Student: What surface does this nanobody cover on its target, a HEAT repeat domain-containing protein from Bacillales?

Target: MDKVTCIAYLLYKSSKNQDIREKAILLLNGDLSIRDLKKDASIQAHVIIAESLLKKNQIDKDQVQHFAEQFMYLEV

Starting nanobody: AVQLQASGGGFVQPGGSLRLSCAASGFTFSDYNMGWFRQAPGKEREFVSAIMSSGDFTYYADSVKGRFTISRDNSKNTVYLQMNSLRAEDTATYYCAAGDASRGLIRRPRSVQYWGQGTQVTVSS

A model of the two together, with the target as the first chain:
């Protein structure tokens, strides 16, 4: 399962905060990296939690695919 | 030196099929997302398909869904595009694209790190 796409999905789902959701979409579309996001103190904890959730392998692959297809064309 | 060598293009009648191949060298293939873009004369280069480094996620432009299938073979450092039910509007130069898997989907040309030379596909009666 693709790590970056999964983390973008988990980050988007983790918060209703618009800044975090926009960063998740930028990560999905290759405009930012996980390293870039970890430099932002306001988002770093959300990214670390998402990485921990990914290690537990409790992610529905179909939901990740649907998320990616929904947002791959969105400009933020 | 990174090289993306696309091949398999040609002339085909509407309804026909072609299989494009893109052999990669100069980077660890399994660390890269791979994709295909195309450009017809007078048009902007557009996204066709992508496959993530894991191989688990594939993406397609709406215009090719159900007709094209992307795949990768990491043992051969090669990405493929199977093109079925070809139409005149599929006529274009097809470019192989690569992006570091530490980044996301290579849907936009600006997200592409390496481009291939391209291979011509012409669909005509």
């Amino acid at each position: 399962m693709d790590k970056v796409t999964c983390i973008a999905y988990l980050l988007y789902k983790s918060s209703k905060n618009q800044d975090i959701r926009e960063k998740a979409i930028l990560l999905l579309n290759g405009d930012l990296s996980i390293r870039d996001l970890k430099k932002d103190a306001s988002i770093q904890a959300h990214v670390i939690i998402a990485e921990s959730l990914l290690k537990k392998n409790q992610i529905d692959k179909d939901q990740v695919q649907h998320f990616a297809e929904q947002f791959m064309y969105l400009e933020v | 030196a990174v090289q993306l060598q696309a091949s398999g293009g040609g002339f085909v009648q509407p309804g026909g099929s072609l299989r494009l191949s893109c052999a990669a060298s100069g980077f660890t293939f399994s660390d890269y997302n791979m994709g295909w873009f195309r450009q017809a004369p007078g048009k902007e280069r557009e996204f066709v398909s992508a496959i993530m480094s894991s191989g688990d996620f594939t993406y397609y432009a709406d215009s090719v869904k159900g007709r094209f299938t992307i795949s990768r073979d990491n043992s051969k450092n090669t990405v493929y595009l199977q093109m079925n039910s070809l139409r005149a509007e599929d006529t274009a130069t097809y470019y192989c694209a690569a992006g570091d898997a530490s980044r996301g989907l290579i849907r936009r040309p600006r997200s592409v790190q390496y481009w291939g030379q391209g291979t011509q596909v012409t669909v005509s009666s």

Tutor: It covers the target's N-terminus, the helix end and loop around L28 to D31, and the helix and tail from K61 to E75. Numbering runs sequentially along each chain, not by an antibody scheme. The structures are predicted and the binding outcomes are computed from them, so neither is measured.

Student: Would the D56E variant lose its grip on the target?

Tutor: No, its predicted grip stays about the same. In CDR2, either acid forms a salt bridge with target K61 and a hydrogen bond to the target's M1 backbone, so the extra length seems tolerated. The parent sequence, meaning the best design so far, keeps D56.

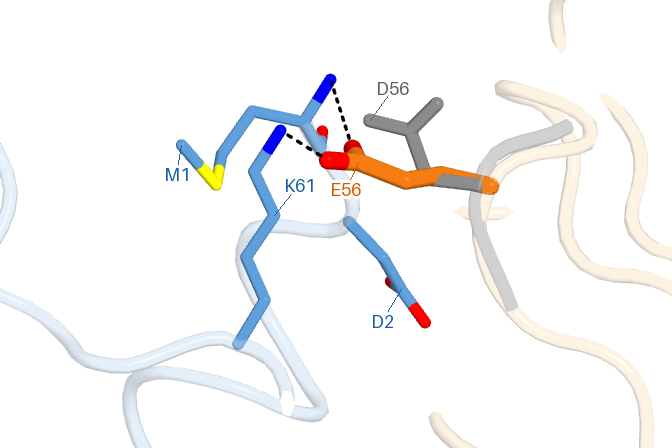
D56E, with the old side chain gray, the new one orange, and target M1, D2 and K61 blue. These views use one predicted model apiece and draw its polar contacts as dashes; the text counts only contacts that most of the models share.

Student: Does R108D lose or gain affinity?

Tutor: It is predicted to lose a great deal. In CDR3, R108 pairs with target D31 and E75, rests against N29 and hydrogen-bonds to the L74 backbone. The aspartate variant cannot be placed reliably, plausibly because those target acids repel it.

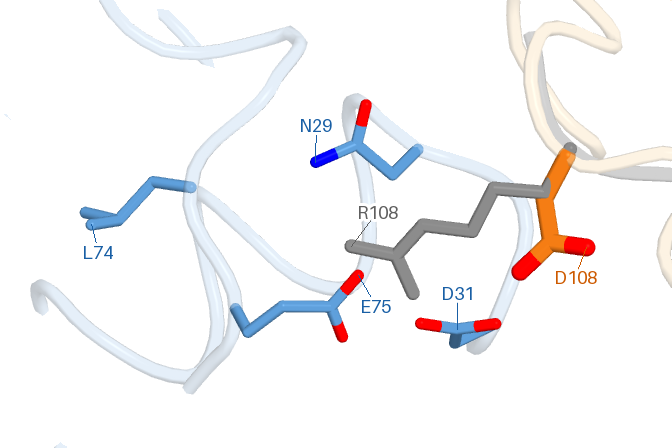
R108D laid onto the parent's pose, with target N29, D31, L74 and E75.

Student: How would R110W change engagement?

Tutor: Modelled engagement is essentially unchanged, and R110 stays. Its salt bridge to target D31 becomes a hydrogen bond from tryptophan, suggesting that this CDR3 position can do without a charge.

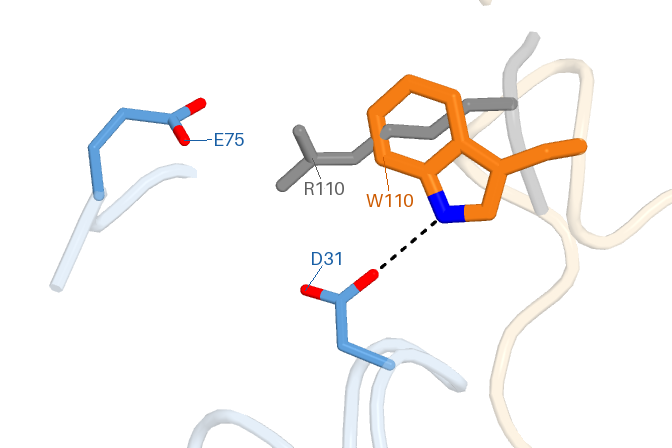
R110W with target D31 and E75.

Student: Does S111N improve or worsen binding?

Tutor: It greatly improves predicted binding and enters the parent sequence. The CDR3 serine hydrogen-bonds to the backbone of target N29. Asparagine instead lies against target G30 and bonds to both its backbone and D31. The longer amide probably matches this loop's polar groups better.

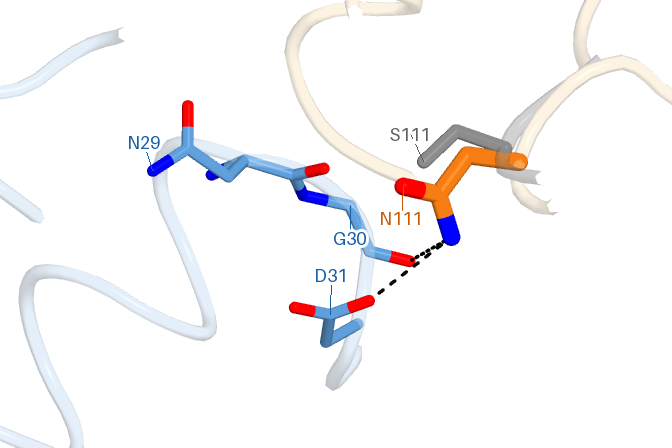
S111N with target N29, G30 and D31.

Student: Would T58S bind any differently from this new parent?

Tutor: Yes, far more weakly in the prediction. T58 in CDR2 makes a backbone hydrogen bond to target Q65, whereas serine holds no consistent contact. Neighbouring binder F57 also shifts, losing target D2 and K61 and gaining A68. Threonine's branch may keep the strand in shape.

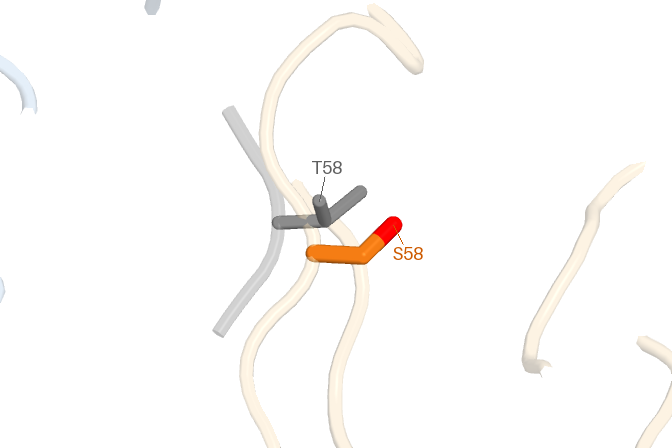
T58S, with no target residue near enough to draw.

Student: Would you expect N111K to help?

Tutor: No, it is expected to hinder engagement severely. Lysine forms a salt bridge with target D31 but gives up the G30 contacts, while binder R110 loses its own bridge to that acid. Another positive charge appears a poor substitute for the amide's fit.

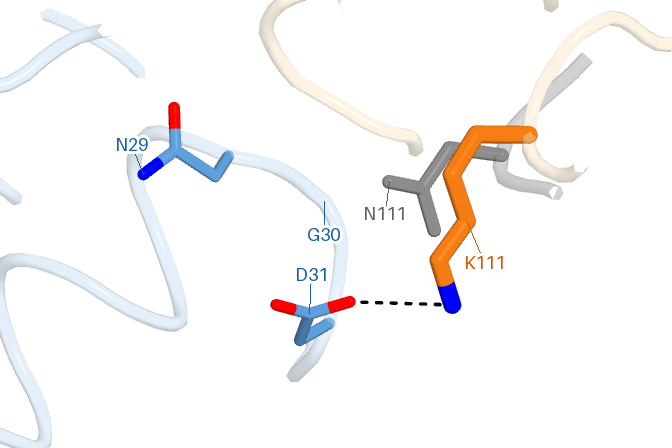
N111K with target N29, G30 and D31.

Student: Would F57L loosen the grip?

Tutor: Yes, the computed grip loosens sharply. The CDR2 ring spans target M1 and D2 on one side and K61, V64 and Q65 on the other. Leucine reaches only target M1 and T5, so hydrophobicity without that breadth seems insufficient.

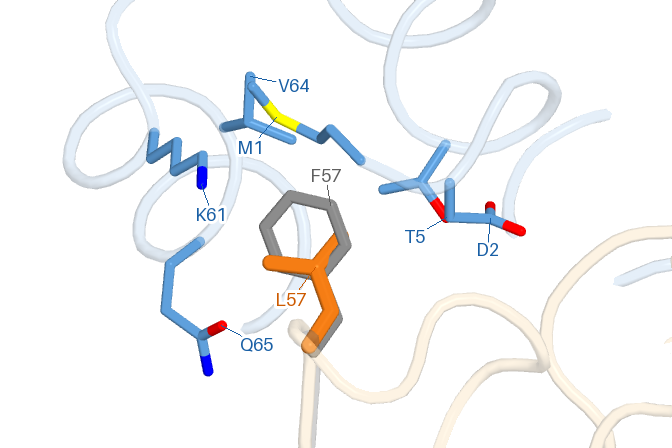
F57L with target M1, D2, T5, K61, V64 and Q65.

Student: Does S102P gain or lose affinity?

Tutor: Predicted affinity falls steeply. This CDR3 serine only grazes target V4 and S33, and proline grazes V4, so the contacts don't explain it. Proline might restrict the loop's backbone unfavorably.

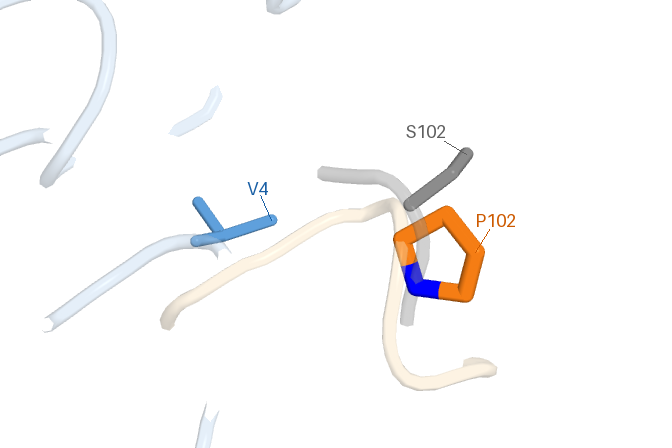
S102P with target V4.

Student: What does S54L do to engagement?

Tutor: It strengthens modelled engagement and is carried forward. Serine in CDR2 scarcely reaches target M1 and D2, while leucine settles against M1, probably a useful hydrophobic contact. Binder D56 also moves its hydrogen bond from the backbone of target M1 to that of D2.

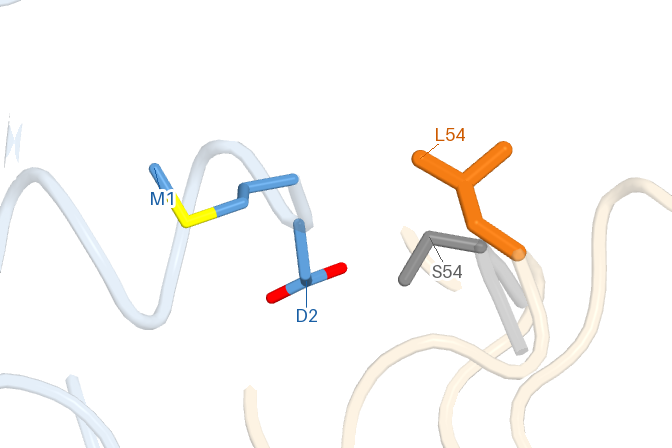
S54L with target M1 and D2.

Student: Is binding better or worse with F57N?

Tutor: Much worse, by prediction. Asparagine touches target M1 and hydrogen-bonds to D2 but abandons T5, K61, V64 and Q65. Binder L54 loses its contact with target M1 too. As with leucine, a smaller side chain apparently cannot span the site.

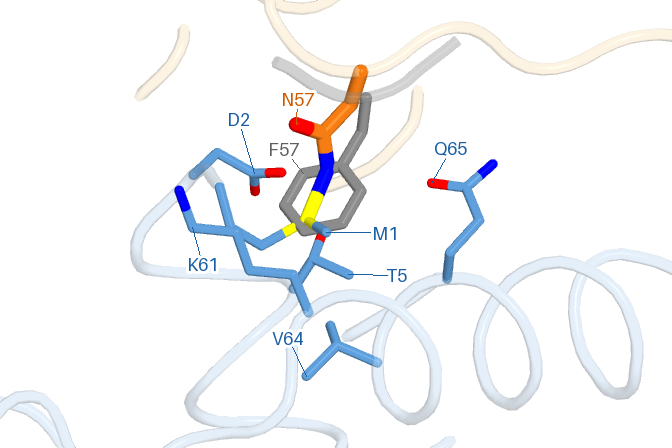
F57N with target M1, D2, T5, K61, V64 and Q65.

Student: With L54 now in the parent sequence, would N111K change binding?

Tutor: Yes, predicted binding is again far weaker. Lysine trades asparagine's packing against target G30 and hydrogen bond to D31 for a D31 salt bridge. Binder R103 also loses its links to target G30 and D36, hinting that the long side chain unsettles its neighbours.

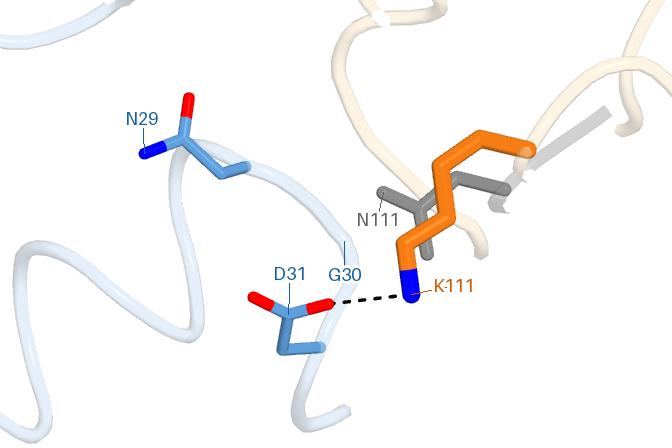
N111K in the L54 parent, with target N29, G30 and D31.

Student: Should L105F help the binder engage?

Tutor: No, it is expected to hinder it. L105 in CDR3 sits against target L28 and M72, with a backbone-to-backbone hydrogen bond to L28. Phenylalanine keeps these and adds target N29, but binder R108 loses its bond to the target's L74 backbone. The ring may be too bulky.

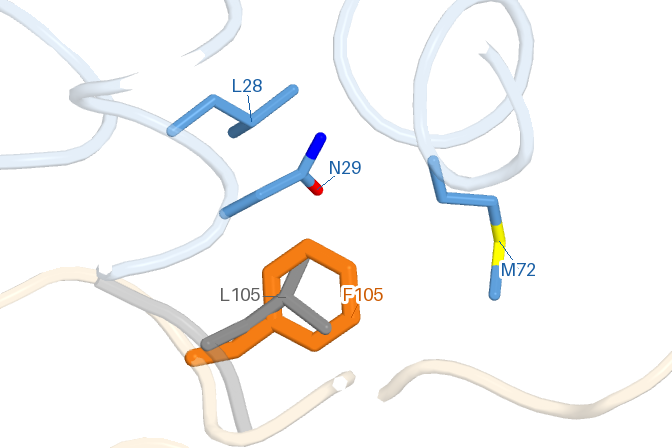
L105F with target L28, N29 and M72.

Student: Would the Y59S variant lose grip?

Tutor: Yes, its predicted grip is far looser. The CDR2 tyrosine covers target A68, E69 and M72, and with serine no dependable pose emerges. Removing the ring probably leaves this largely nonpolar patch uncovered.

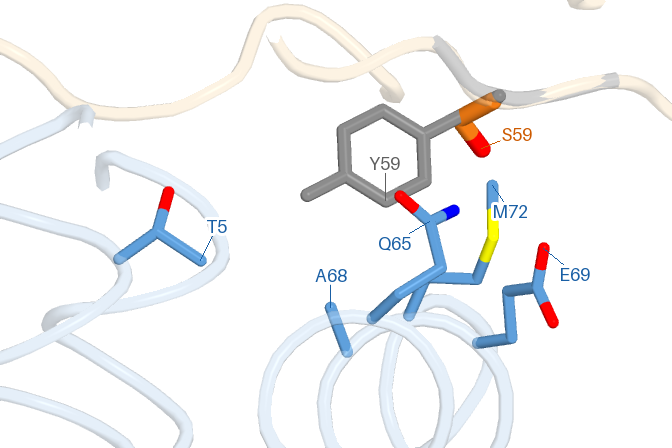
Y59S laid onto the parent's pose, with target T5, Q65, A68, E69 and M72.

Student: Does R107A lose or gain affinity?

Tutor: Neither, as computed, so R107 stays. Alanine gives up this CDR3 arginine's salt bridge to target E75 and hydrogen bond to the M72 backbone, yet still touches M72 and Y73. Binder F47 and R108 gain contact with target Y73, which may compensate.

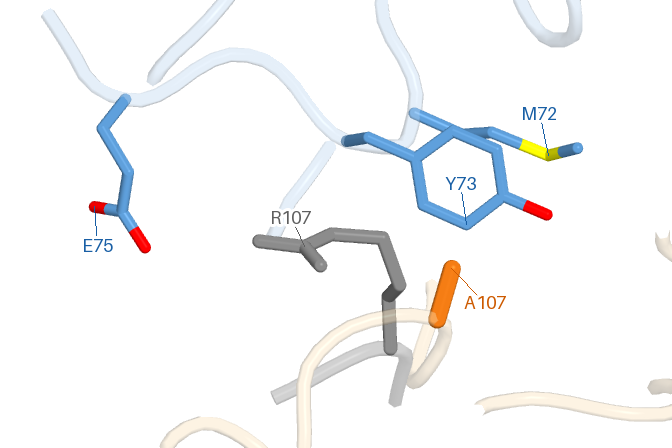
R107A with target M72, Y73 and E75.

Student: How would L105Y affect engagement?

Tutor: It weakens predicted engagement. Tyrosine retains leucine's contacts, adding target N29 and a hydrogen bond to the M72 backbone. However, binder R107 no longer rests on target M72 and Y73, and binder R108 loses its bond to target L74. Both aromatic replacements seem to crowd the loop.

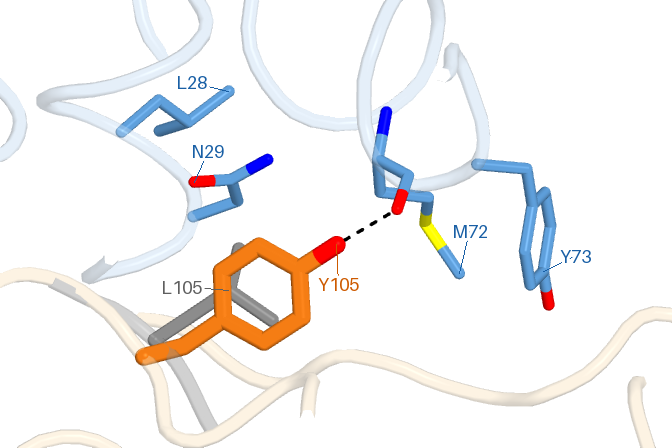
L105Y with target L28, N29, M72 and Y73.

Student: Does Y59F improve or worsen binding?

Tutor: It improves modelled binding and joins the parent sequence. The ring still covers target A68, E69 and M72, while the binder's framework K65 gains a salt bridge to target E69. Given the serine result, the ring seems to be what matters, and dropping the hydroxyl may ease that pairing.

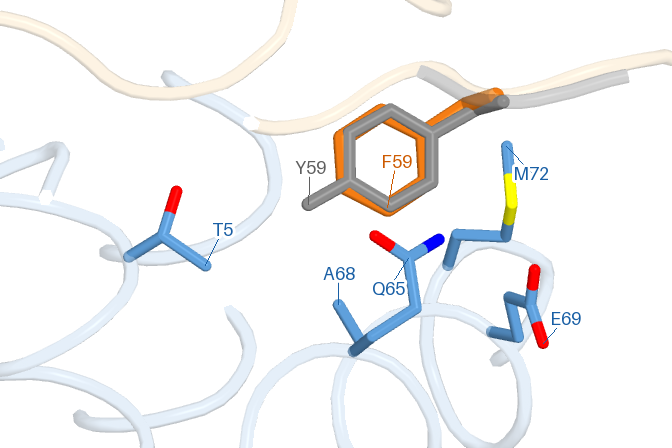
Y59F with target T5, Q65, A68, E69 and M72.

Student: Would R103N bind any differently?

Tutor: Yes, it is predicted to bind more weakly. R103 in CDR3 hydrogen-bonds to the backbones of target G30 and D31, lies against S33 and pairs with D36. Asparagine merely brushes G30, presumably lacking the reach and charge, and binder N111 loses its bond to target D31.

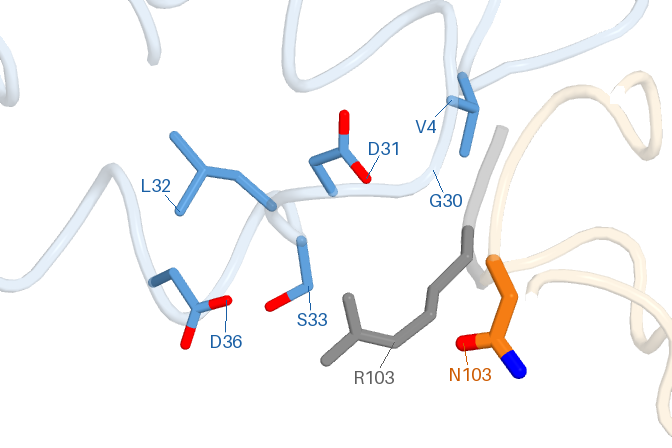
R103N with target V4, G30, D31, L32, S33 and D36.

Student: Which design ranks highest overall?

Tutor: S54L+Y59F+S111N, which is predicted to bind far better than the start and has a confidently modelled interface.

Its sequence: AVQLQASGGGFVQPGGSLRLSCAASGFTFSDYNMGWFRQAPGKEREFVSAIMSLGDFTFYADSVKGRFTISRDNSKNTVYLQMNSLRAEDTATYYCAAGDASRGLIRRPRNVQYWGQGTQVTVSS

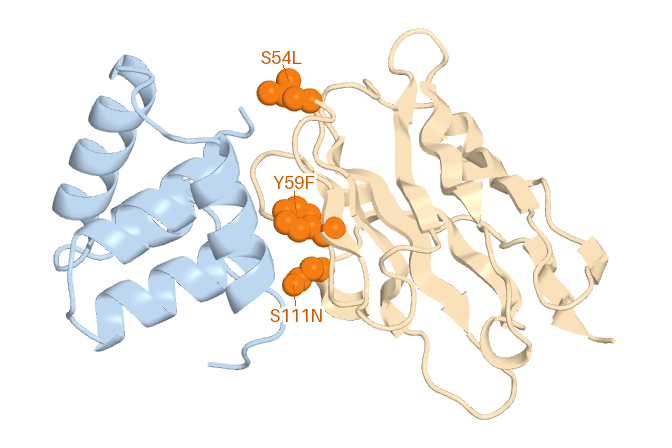
The final complex, with the target pale blue, the binder pale orange and the S54L+Y59F+S111N side chains as orange spheres.

Student: What does this target want from a binder?

Tutor: In CDR2, the predictions favor hydrophobic side chains of the right shape: L54 against target M1, F57 between the target's N-terminus and its K61 to Q65 stretch, and F59 over target A68, E69 and M72. Threonine is preferred at 58, between the rings.

In CDR3, they favor arginines at 103 and 108 facing target acids D36, D31 and E75, a neutral amide at 111 beside target G30 and D31, and leucine at 105 against target L28 and M72. Binder positions 56, 107 and 110 tolerate the substitutions tried.

They disfavor losing the rings at 57 or 59, serine at 58, proline at 102, asparagine at 103, aromatics at 105, an acid at 108 and lysine at 111, even where the new side chain adds contacts of its own.